The target is a YbaK/aminoacyl-tRNA synthetase-associated domain-containing protein from Bacillota, possibly just one domain of it. The site combines helices, strands and loops, and mixes charged side chains with nonpolar ones.

Target sequence: MNEFEQKLKAFMREKGIVGQHLIFSECCHSVEEAAQAAGTSPENIVKNICLVGDGRFIVAVLKGEDRVDRSAVKNILHLKKVRIASPDEILEYSGYPCGGVPSFGFEATFLVDSRVMEKDIVYSGGGSENSLMIISPEEIIKANGGLVADIRK

The binder is a 124-residue nanobody, which starts as: DVQLVESGGGLVHPGGSLRLSCAASGRSFSLYDMGWFRQAPGKDREFVAAINRRGTSTYYADSVQGRFTISRDNDKNSVYLQMNSLKPEDTAVYYCAAGVYGSFTFLEDEVAYWGRGTQVTVSS

Here is the predicted structure of the unmutated complex.
Amino acid sequence: MNEFEQKLKAFMREKGIVGQHLIFSECCHSVEEAAQAAGTSPENIVKNICLVGDGRFIVAVLKGEDRVDRSAVKNILHLKKVRIASPDEILEYSGYPCGGVPSFGFEATFLVDSRVMEKDIVYSGGGSENSLMIISPEEIIKANGGLVADIRK
Amino acid sequence: DVQLVESGGGLVHPGGSLRLSCAASGRSFSLYDMGWFRQAPGKDREFVAAINRRGTSTYYADSVQGRFTISRDNDKNSVYLQMNSLKPEDTAVYYCAAGVYGSFTFLEDEVAYWGRGTQVTVSS
Repeated sequence: MNEFEQKLKAFMREKGIVGQHLIFSECCHSVEEAAQAAGTSPENIVKNICLVGDGRFIVAVLKGEDRVDRSAVKNILHLKKVRIASPDEILEYSGYPCGGVPSFGFEATFLVDSRVMEKDIVYSGGGSENSLMIISPEEIIKANGGLVADIRK
Repeated sequence: DVQLVESGGGLVHPGGSLRLSCAASGRSFSLYDMGWFRQAPGKDREFVAAINRRGTSTYYADSVQGRFTISRDNDKNSVYLQMNSLKPEDTAVYYCAAGVYGSFTFLEDEVAYWGRGTQVTVSS
């Protein structure tokens, strides 16, 4: 377990967040590959899209099959502009490398798409490119304080 | 920030080949997943191919699988698209794209930077 995965586990222990780490020997390169490696349906995979707008760091939590609606994010948060965060910004603001960003464990404005809340269990980022976090959407909200909204196209 | 400039487009006969290049400038090229999209006249821009930032995994649209090969050279800050067995339906403007979300999807809405595009025309 590398330092990022350990950091996420430590946050969960400190805050009483219930979830299970899955660690893989190889990186997962698609929703389909992640689902296959984890032994679950692709519809259970969640992605964490990092955005920057008006000096704010924003994370949009969506089902992997859905597309982020950046205009919806902009309108919900009353931003002038919103863009995809760069890898340097992701590491700096989240403390996790891009490709491994979890749905919680750092300061950000979190938006959670309403379709995510329909699932009993989801598979989100686990802190590294080789890990996932098995967790309920309710635990995600407990951990990140996110606003549930329609942020998908 | 990354700036992307495509080259290598042109006119080719059906069955011919072209190699597109995309030169990237700016910071941290090796941290981006790279891809190619294309847009034919009157159609939506569509995904063509992608390669992760390490160059270890590639993905292709079904329509180009087996004919196109994406590659990258992080030392030269470049990404390439080798296009073989070209068909008239491959005619489009081809755009280089840089993204930060490679392990799950490489979707148009998740592209951080776009190139200006290069025209490819496959015609008799």

Numbering runs sequentially along each chain and follows no antibody scheme. All structures here are computed models, and all binding outcomes are predictions drawn from them. Each trial makes its substitutions in the binder, working from the best design so far.

Trial 1 makes R53K in CDR2. The starting design has no reliable pose, so the contacts of the arginine are unknown. The variant gives a predicted gain in affinity and is carried forward. K53 rests against target H29 and forms a salt bridge with target E129. Both side chains are positive, so the advantage probably lies in how the slimmer lysine fits.

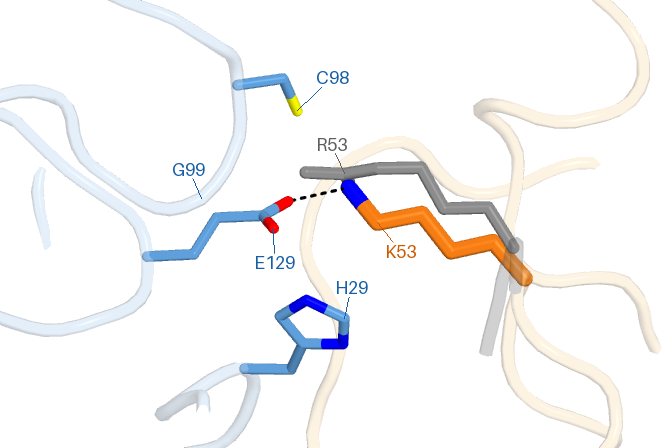
R53K beside target H29, C98 and E129, with the old side chain gray, the new one orange and target residues blue, as in all close-ups. Dashes in these pictures mark polar contacts in a single prediction; the description keeps to bonds found in a majority of the models.

Trial 2 makes R54Y next door, where the arginine touches target C27, hydrogen-bonds to H29 and pairs with E129. This binder is predicted to match the best design so far, and the substitution is not kept. Y54 lies against E129 and hydrogen-bonds to it, while binder V100 loses contact with target I84. A neutral hydrogen-bond donor apparently serves about as well as a charge here.

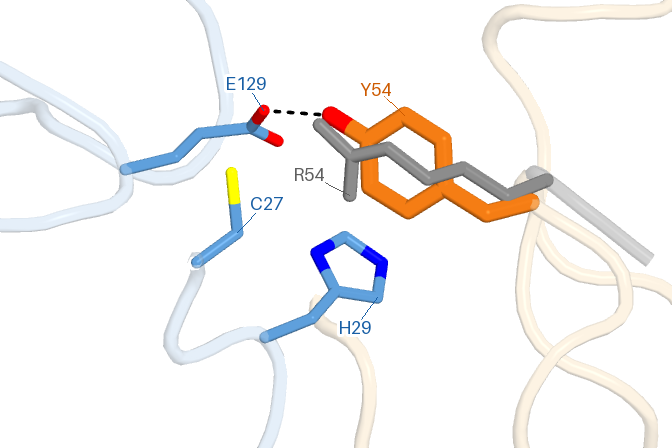
R54Y with target C27, H29 and E129.

Trial 3 makes A112D in CDR3, where the alanine sits against target I84. Once it is made, the binder is expected to grip far more loosely, and we discard it. No reliable pose remains. A carboxylate pressed against isoleucine would give up water without gaining a partner, and it may also be too large.

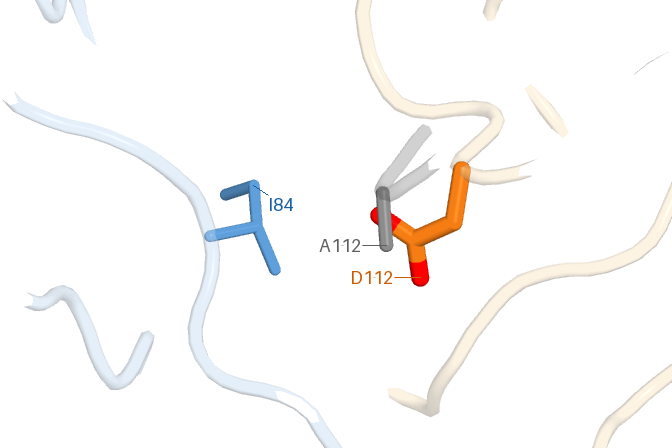
A112D with target I84.

Trial 4 makes D109E+V111I in CDR3. D109 forms salt bridges with target R67 and K153 and lies against the latter, while V111 only grazes R70 and I84. Predicted affinity rises, and both substitutions stay. E109 keeps both bridges and now lies along R67 too, whereas I111 remains peripheral. Binder K53 also gains a hydrogen bond to the target's C98 backbone, and binder Y59 meets target S30. Glutamate's extra reach is a plausible cause, but the two changes are not tested separately.

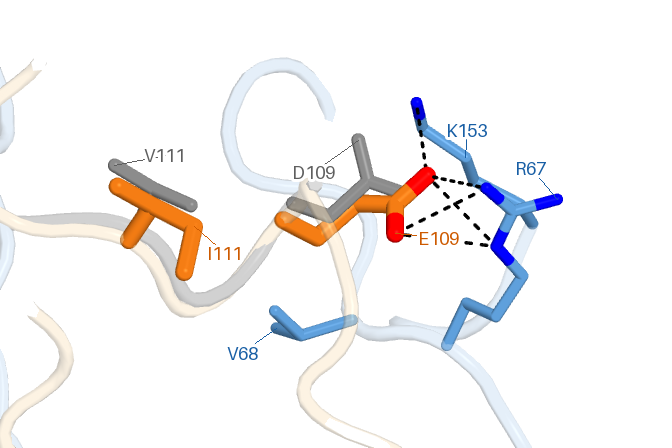
D109E+V111I with target R67, V68 and K153.

Trial 5 makes the reversal K53R, replacing the lysine that bonds to target E129 and the C98 backbone. This binder underperforms the best design so far in predicted binding, so lysine stays. R53 scarcely reaches E129, and binder N52 and Y59 lose their contacts with target H29 and S30. As in trial 1, charge alone seems insufficient: the broad guanidinium group may not fit where an amine does.

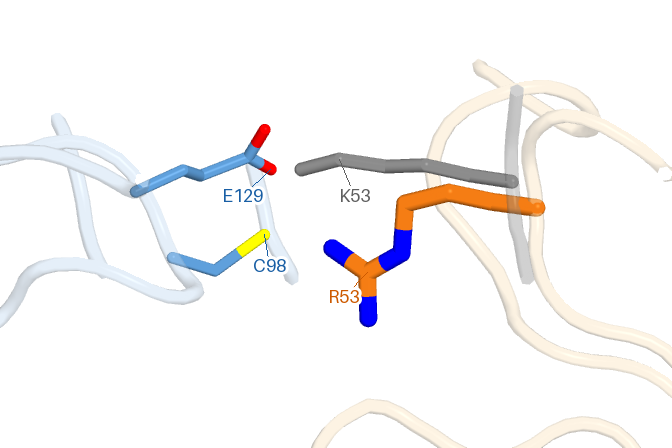
K53R with target C98 and E129.

Trial 6 makes F104R in CDR3, where the phenylalanine leans on target V31. The binder is now expected to hold more tightly, and we keep the substitution. R104 lies against target E32, with a hydrogen bond involving backbone. Binder Y101 gains a bond to the target's C50 backbone, although the N52 and Y59 contacts and the bond from K53 to C98 disappear. This spot may suit a polar residue better than an aromatic ring.

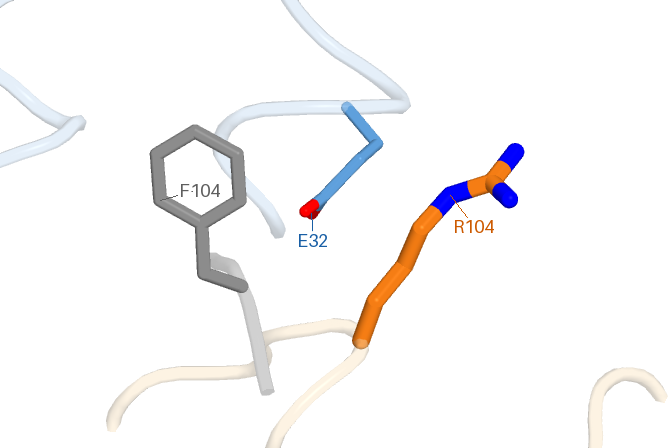
F104R with target E32, the old binder laid onto the new pose.

Trial 7 makes R27K+R54Y+Y113W, one change in each CDR. R27 pairs with target D88, R54 touches C27 and pairs with E129, and Y113 brushes S86. The result is a predicted gain, and all three are carried forward. K27 only grazes D88, Y54 hydrogen-bonds to E129, W113 has no lasting target contact, and binder K53 settles against target H29. With two salt bridges gone, the contacts do not explain the gain.

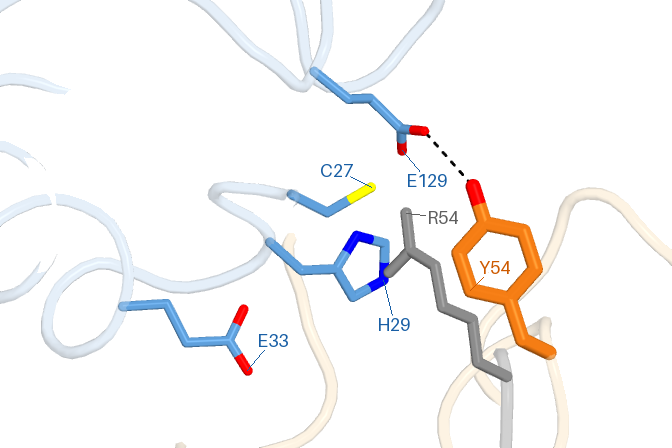
R54Y with target C27, H29, E33 and E129.

Trial 8 makes S28N in CDR1, where the serine hydrogen-bonds to target D88. In predicted binding this variant is level with the best design so far, so serine stays. N28 makes the same bond, and binder K27 gains a salt bridge with D88. Either small donor seems able to satisfy the carboxylate.

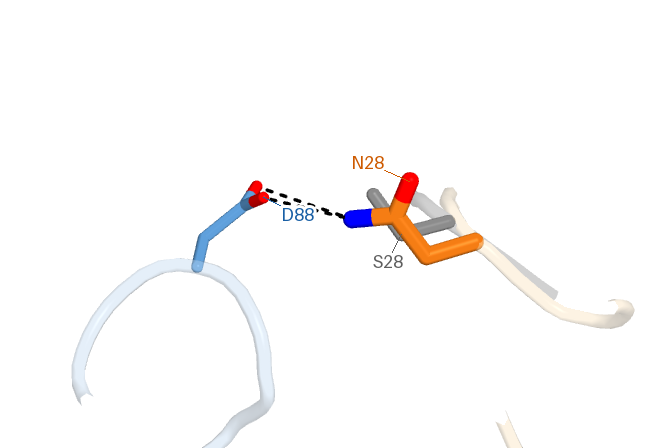
S28N with target D88.

Trial 9 makes K27R+K53W+Y54R+L107R. Beforehand, K27 grazes target D88, K53 touches H29 and pairs with E129, Y54 bonds to E129, and CDR3's L107 rests on R67. The expected grip is far looser, and the set is rejected. The model finds no dependable pose. Arginines at 27 and 54 have been tolerated before, so suspicion falls on W53, which replaces a charge with bulk, and R107, which would face another arginine.

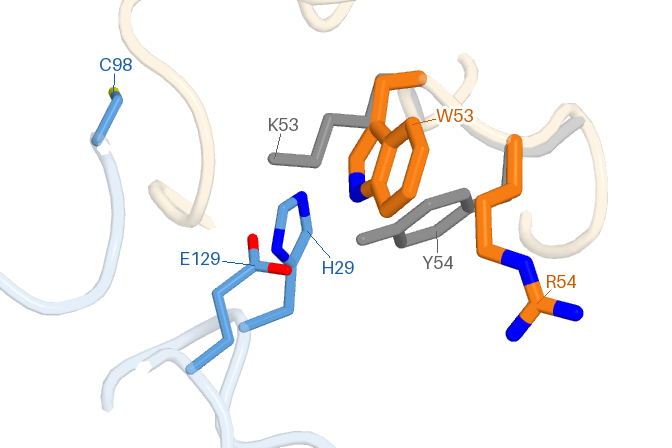
K53W+Y54R with target H29, C98 and E129, the variant laid onto the earlier design's pose.

Trial 10 makes Y54I+G102R+L107M. Y54 bonds to target E129, G102 in CDR3 just reaches H29, and L107 rests on R67. Predicted affinity falls, and none is kept. I54 merely brushes H29, R102 contacts target C28 and H29 and bonds to the C28 backbone, and M107 spreads over E65, D66 and R67. Binder E109 gains a backbone hydrogen bond with target R70, but binder D33 and K53 lose their contacts with H29. The new contacts may not repay the disruption around H29 and E129, though no single substitution can be blamed.

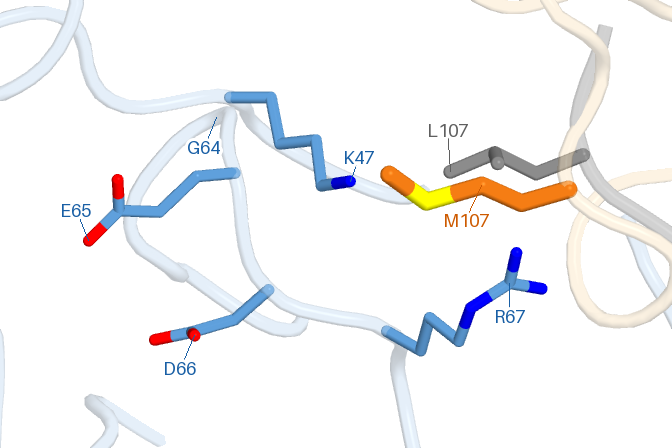
L107M with target K47, E65, D66 and R67.

Trial 11 makes Y101N in CDR3, where the tyrosine lies on target I49 and bonds to the C50 backbone. This binder is predicted to equal the best design so far, which keeps its tyrosine. The pose shifts, and N101 makes a backbone-to-backbone hydrogen bond with target G99. Binder K53, Y54 and Y59 gain contacts with target C98, H29 and S30 respectively, while D33 and K53 leave H29 and R104 leaves E32. The rearrangement seems to offset the lost ring.

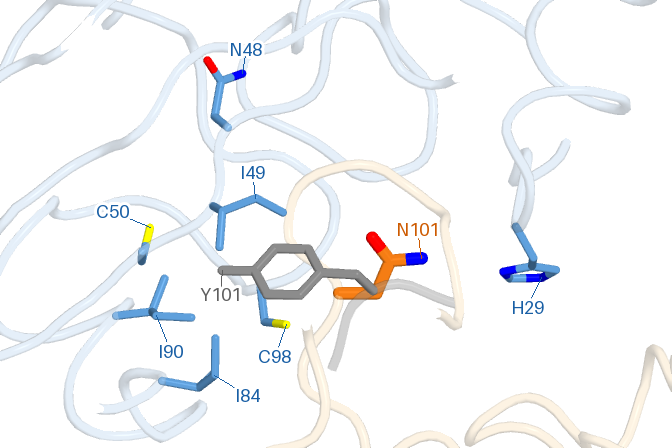
Y101N with target I49, C50, C98 and their neighbors.

Trial 12 makes K27R+S28N+G99S+R104D. K27 grazes target D88, S28 bonds to it, binder G99 in CDR3 has no lasting contact, and R104 lies against target E32. The binder is expected to grip more tightly, and all four are carried forward. R27 forms a salt bridge with D88, N28 keeps the hydrogen bond, and S99 still has no steady partner. D104 hydrogen-bonds to target S30 and the backbone of V31 and E32, while binder K53 and V100 lose contact with target H29 and P87.

Target V31 and E32 begin a helix, where exposed backbone NH groups welcome a carboxylate. That makes D104 an attractive explanation, although the restored salt bridge could contribute too.

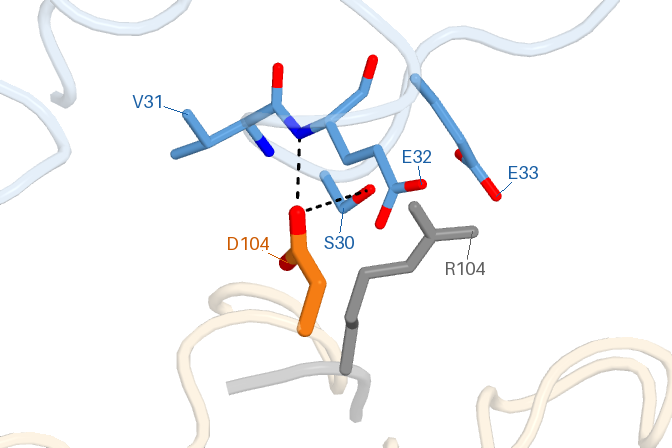
R104D with target S30, V31, E32 and E33.

Trial 13 makes K53S+E108W. K53 pairs with target E129, and E108 in CDR3 lightly touches R67. The predicted loss is large, and the pair is dropped. No credible pose is left. Serine cannot replace the lysine's salt bridge, and tryptophan removes a negative charge near R67, so either could be responsible.

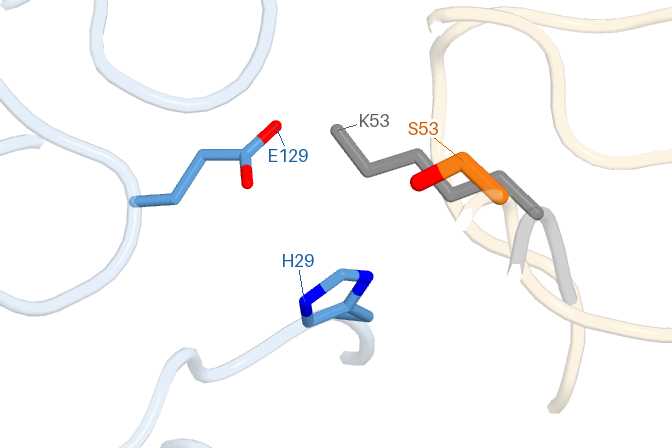
K53S with target H29 and E129.

Trial 14 makes N28Y, replacing the asparagine that hydrogen-bonds to target D88. This binder falls far below the best design so far in predicted binding, and we set it aside. Y28 lies against D88 without the hydrogen bond. Serine and asparagine both make that bond, so the position appears to need a donor on a short side chain.

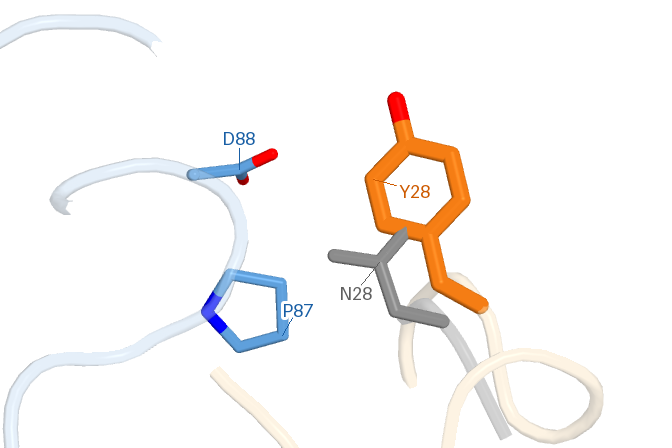
N28Y with target P87 and D88.

Trial 15 makes Y32I+Y54M+V100Y. Y32 in CDR1 rests on target P87, Y54 touches C27 and bonds to E129, and V100 sits against C98. The modelled grip becomes far looser, and the set is discarded. There is no reliable pose to inspect. Losing a ring against proline, losing a donor to E129 and crowding C98 are all possible causes.

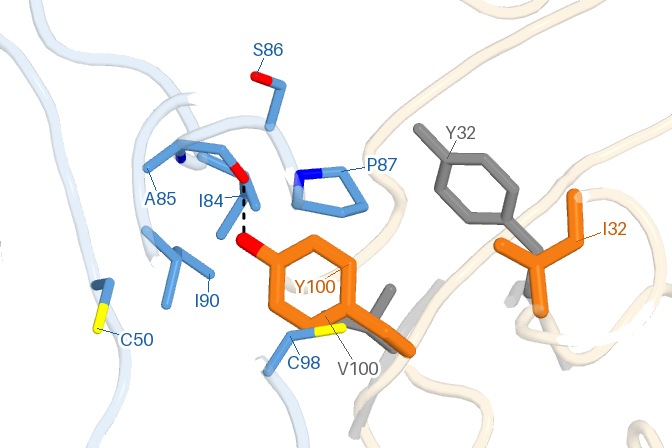
Y32I+V100Y with target C50, I84, P87, I90 and C98.

Trial 16 makes Y32D+Y59L+A112S. Y32 rests on target P87, Y59 in CDR2 has no lasting contact, and A112 sits against I84. Predicted affinity drops steeply, and nothing is kept. The pose is again uncertain. Two nonpolar contacts receive polar replacements, echoing trial 3 at position 112, but their effects cannot be separated.

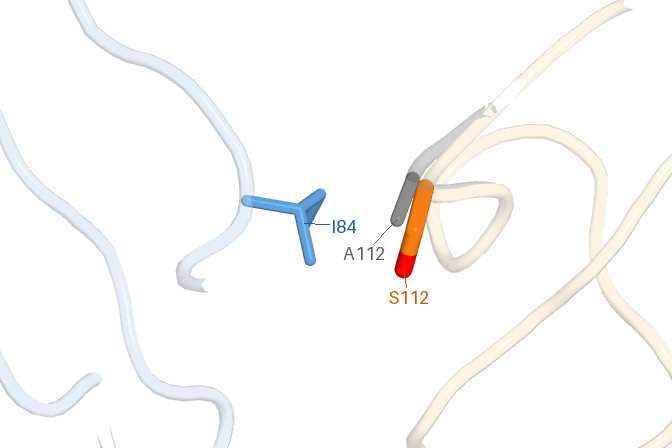
A112S with target I84, the variant laid onto the earlier design's pose.

Trial 17 makes R27D+K53Y, replacing the salt-bridge partners of target D88 and E129. This binder is predicted to bind far more weakly than the best design so far and is rejected. No dependable pose emerges. D27 would probably repel D88, and Y53 cannot offer E129 a positive charge.

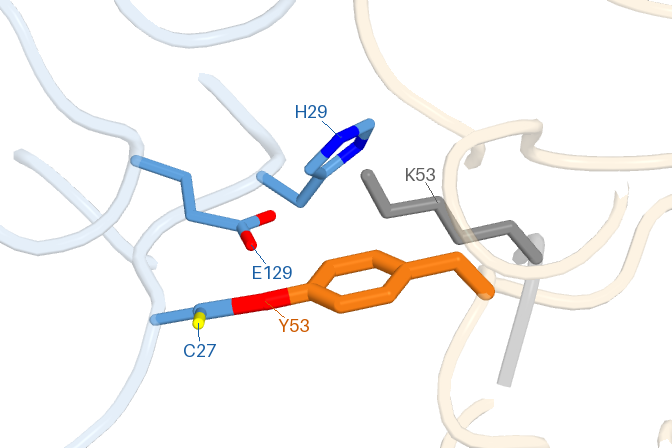
K53Y with target C27, H29 and E129.

The best design overall comes from trial 12 and carries S28N+R53K+R54Y+G99S+F104D+D109E+V111I+Y113W relative to the start. Its predicted binding is far stronger, and its interface is modelled with confidence.

Final sequence: DVQLVESGGGLVHPGGSLRLSCAASGRNFSLYDMGWFRQAPGKDREFVAAINKYGTSTYYADSVQGRFTISRDNDKNSVYLQMNSLKPEDTAVYYCAASVYGSDTFLEEEIAWWGRGTQVTVSS

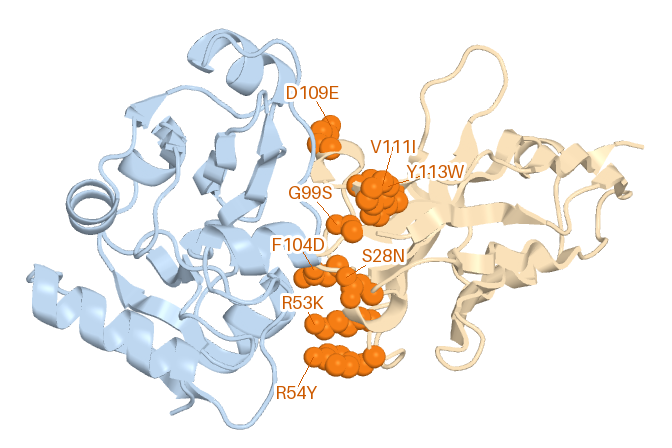
The final complex, with the target pale blue, the binder pale orange and side chains that differ from the start as orange spheres.

What does this target want from a binder? At its acidic residues, the predictions favor positive charges and hydrogen-bond donors. Target E129 takes lysine at binder position 53, with tyrosine or arginine at 54. Target D88 takes a basic residue at 27 and a short donor, serine or asparagine, at 28. Elsewhere the favored design supplies carboxylates: E109 for target R67 and K153, E110 for K47, D33 for H29, and D104 for the helix start at S30 to E32.

Nonpolar contacts complete the modelled interface. Binder L31 and Y32 cover target P87, L31 and V100 meet C98, L107 rests on R67, and A112 fits against I84. Binder Y101 lies on target I49, though asparagine does about as well with a shifted pose. L31, D33 and E110 are never varied, so their roles rest on the structure alone.

The clearest things to avoid, according to the predictions, are arginine at 53, tyrosine at 28 and aspartate at 112. Every variant that removes the charge at 53, the ring at 32 or the donor at 54 also fares worse, although always alongside other substitutions.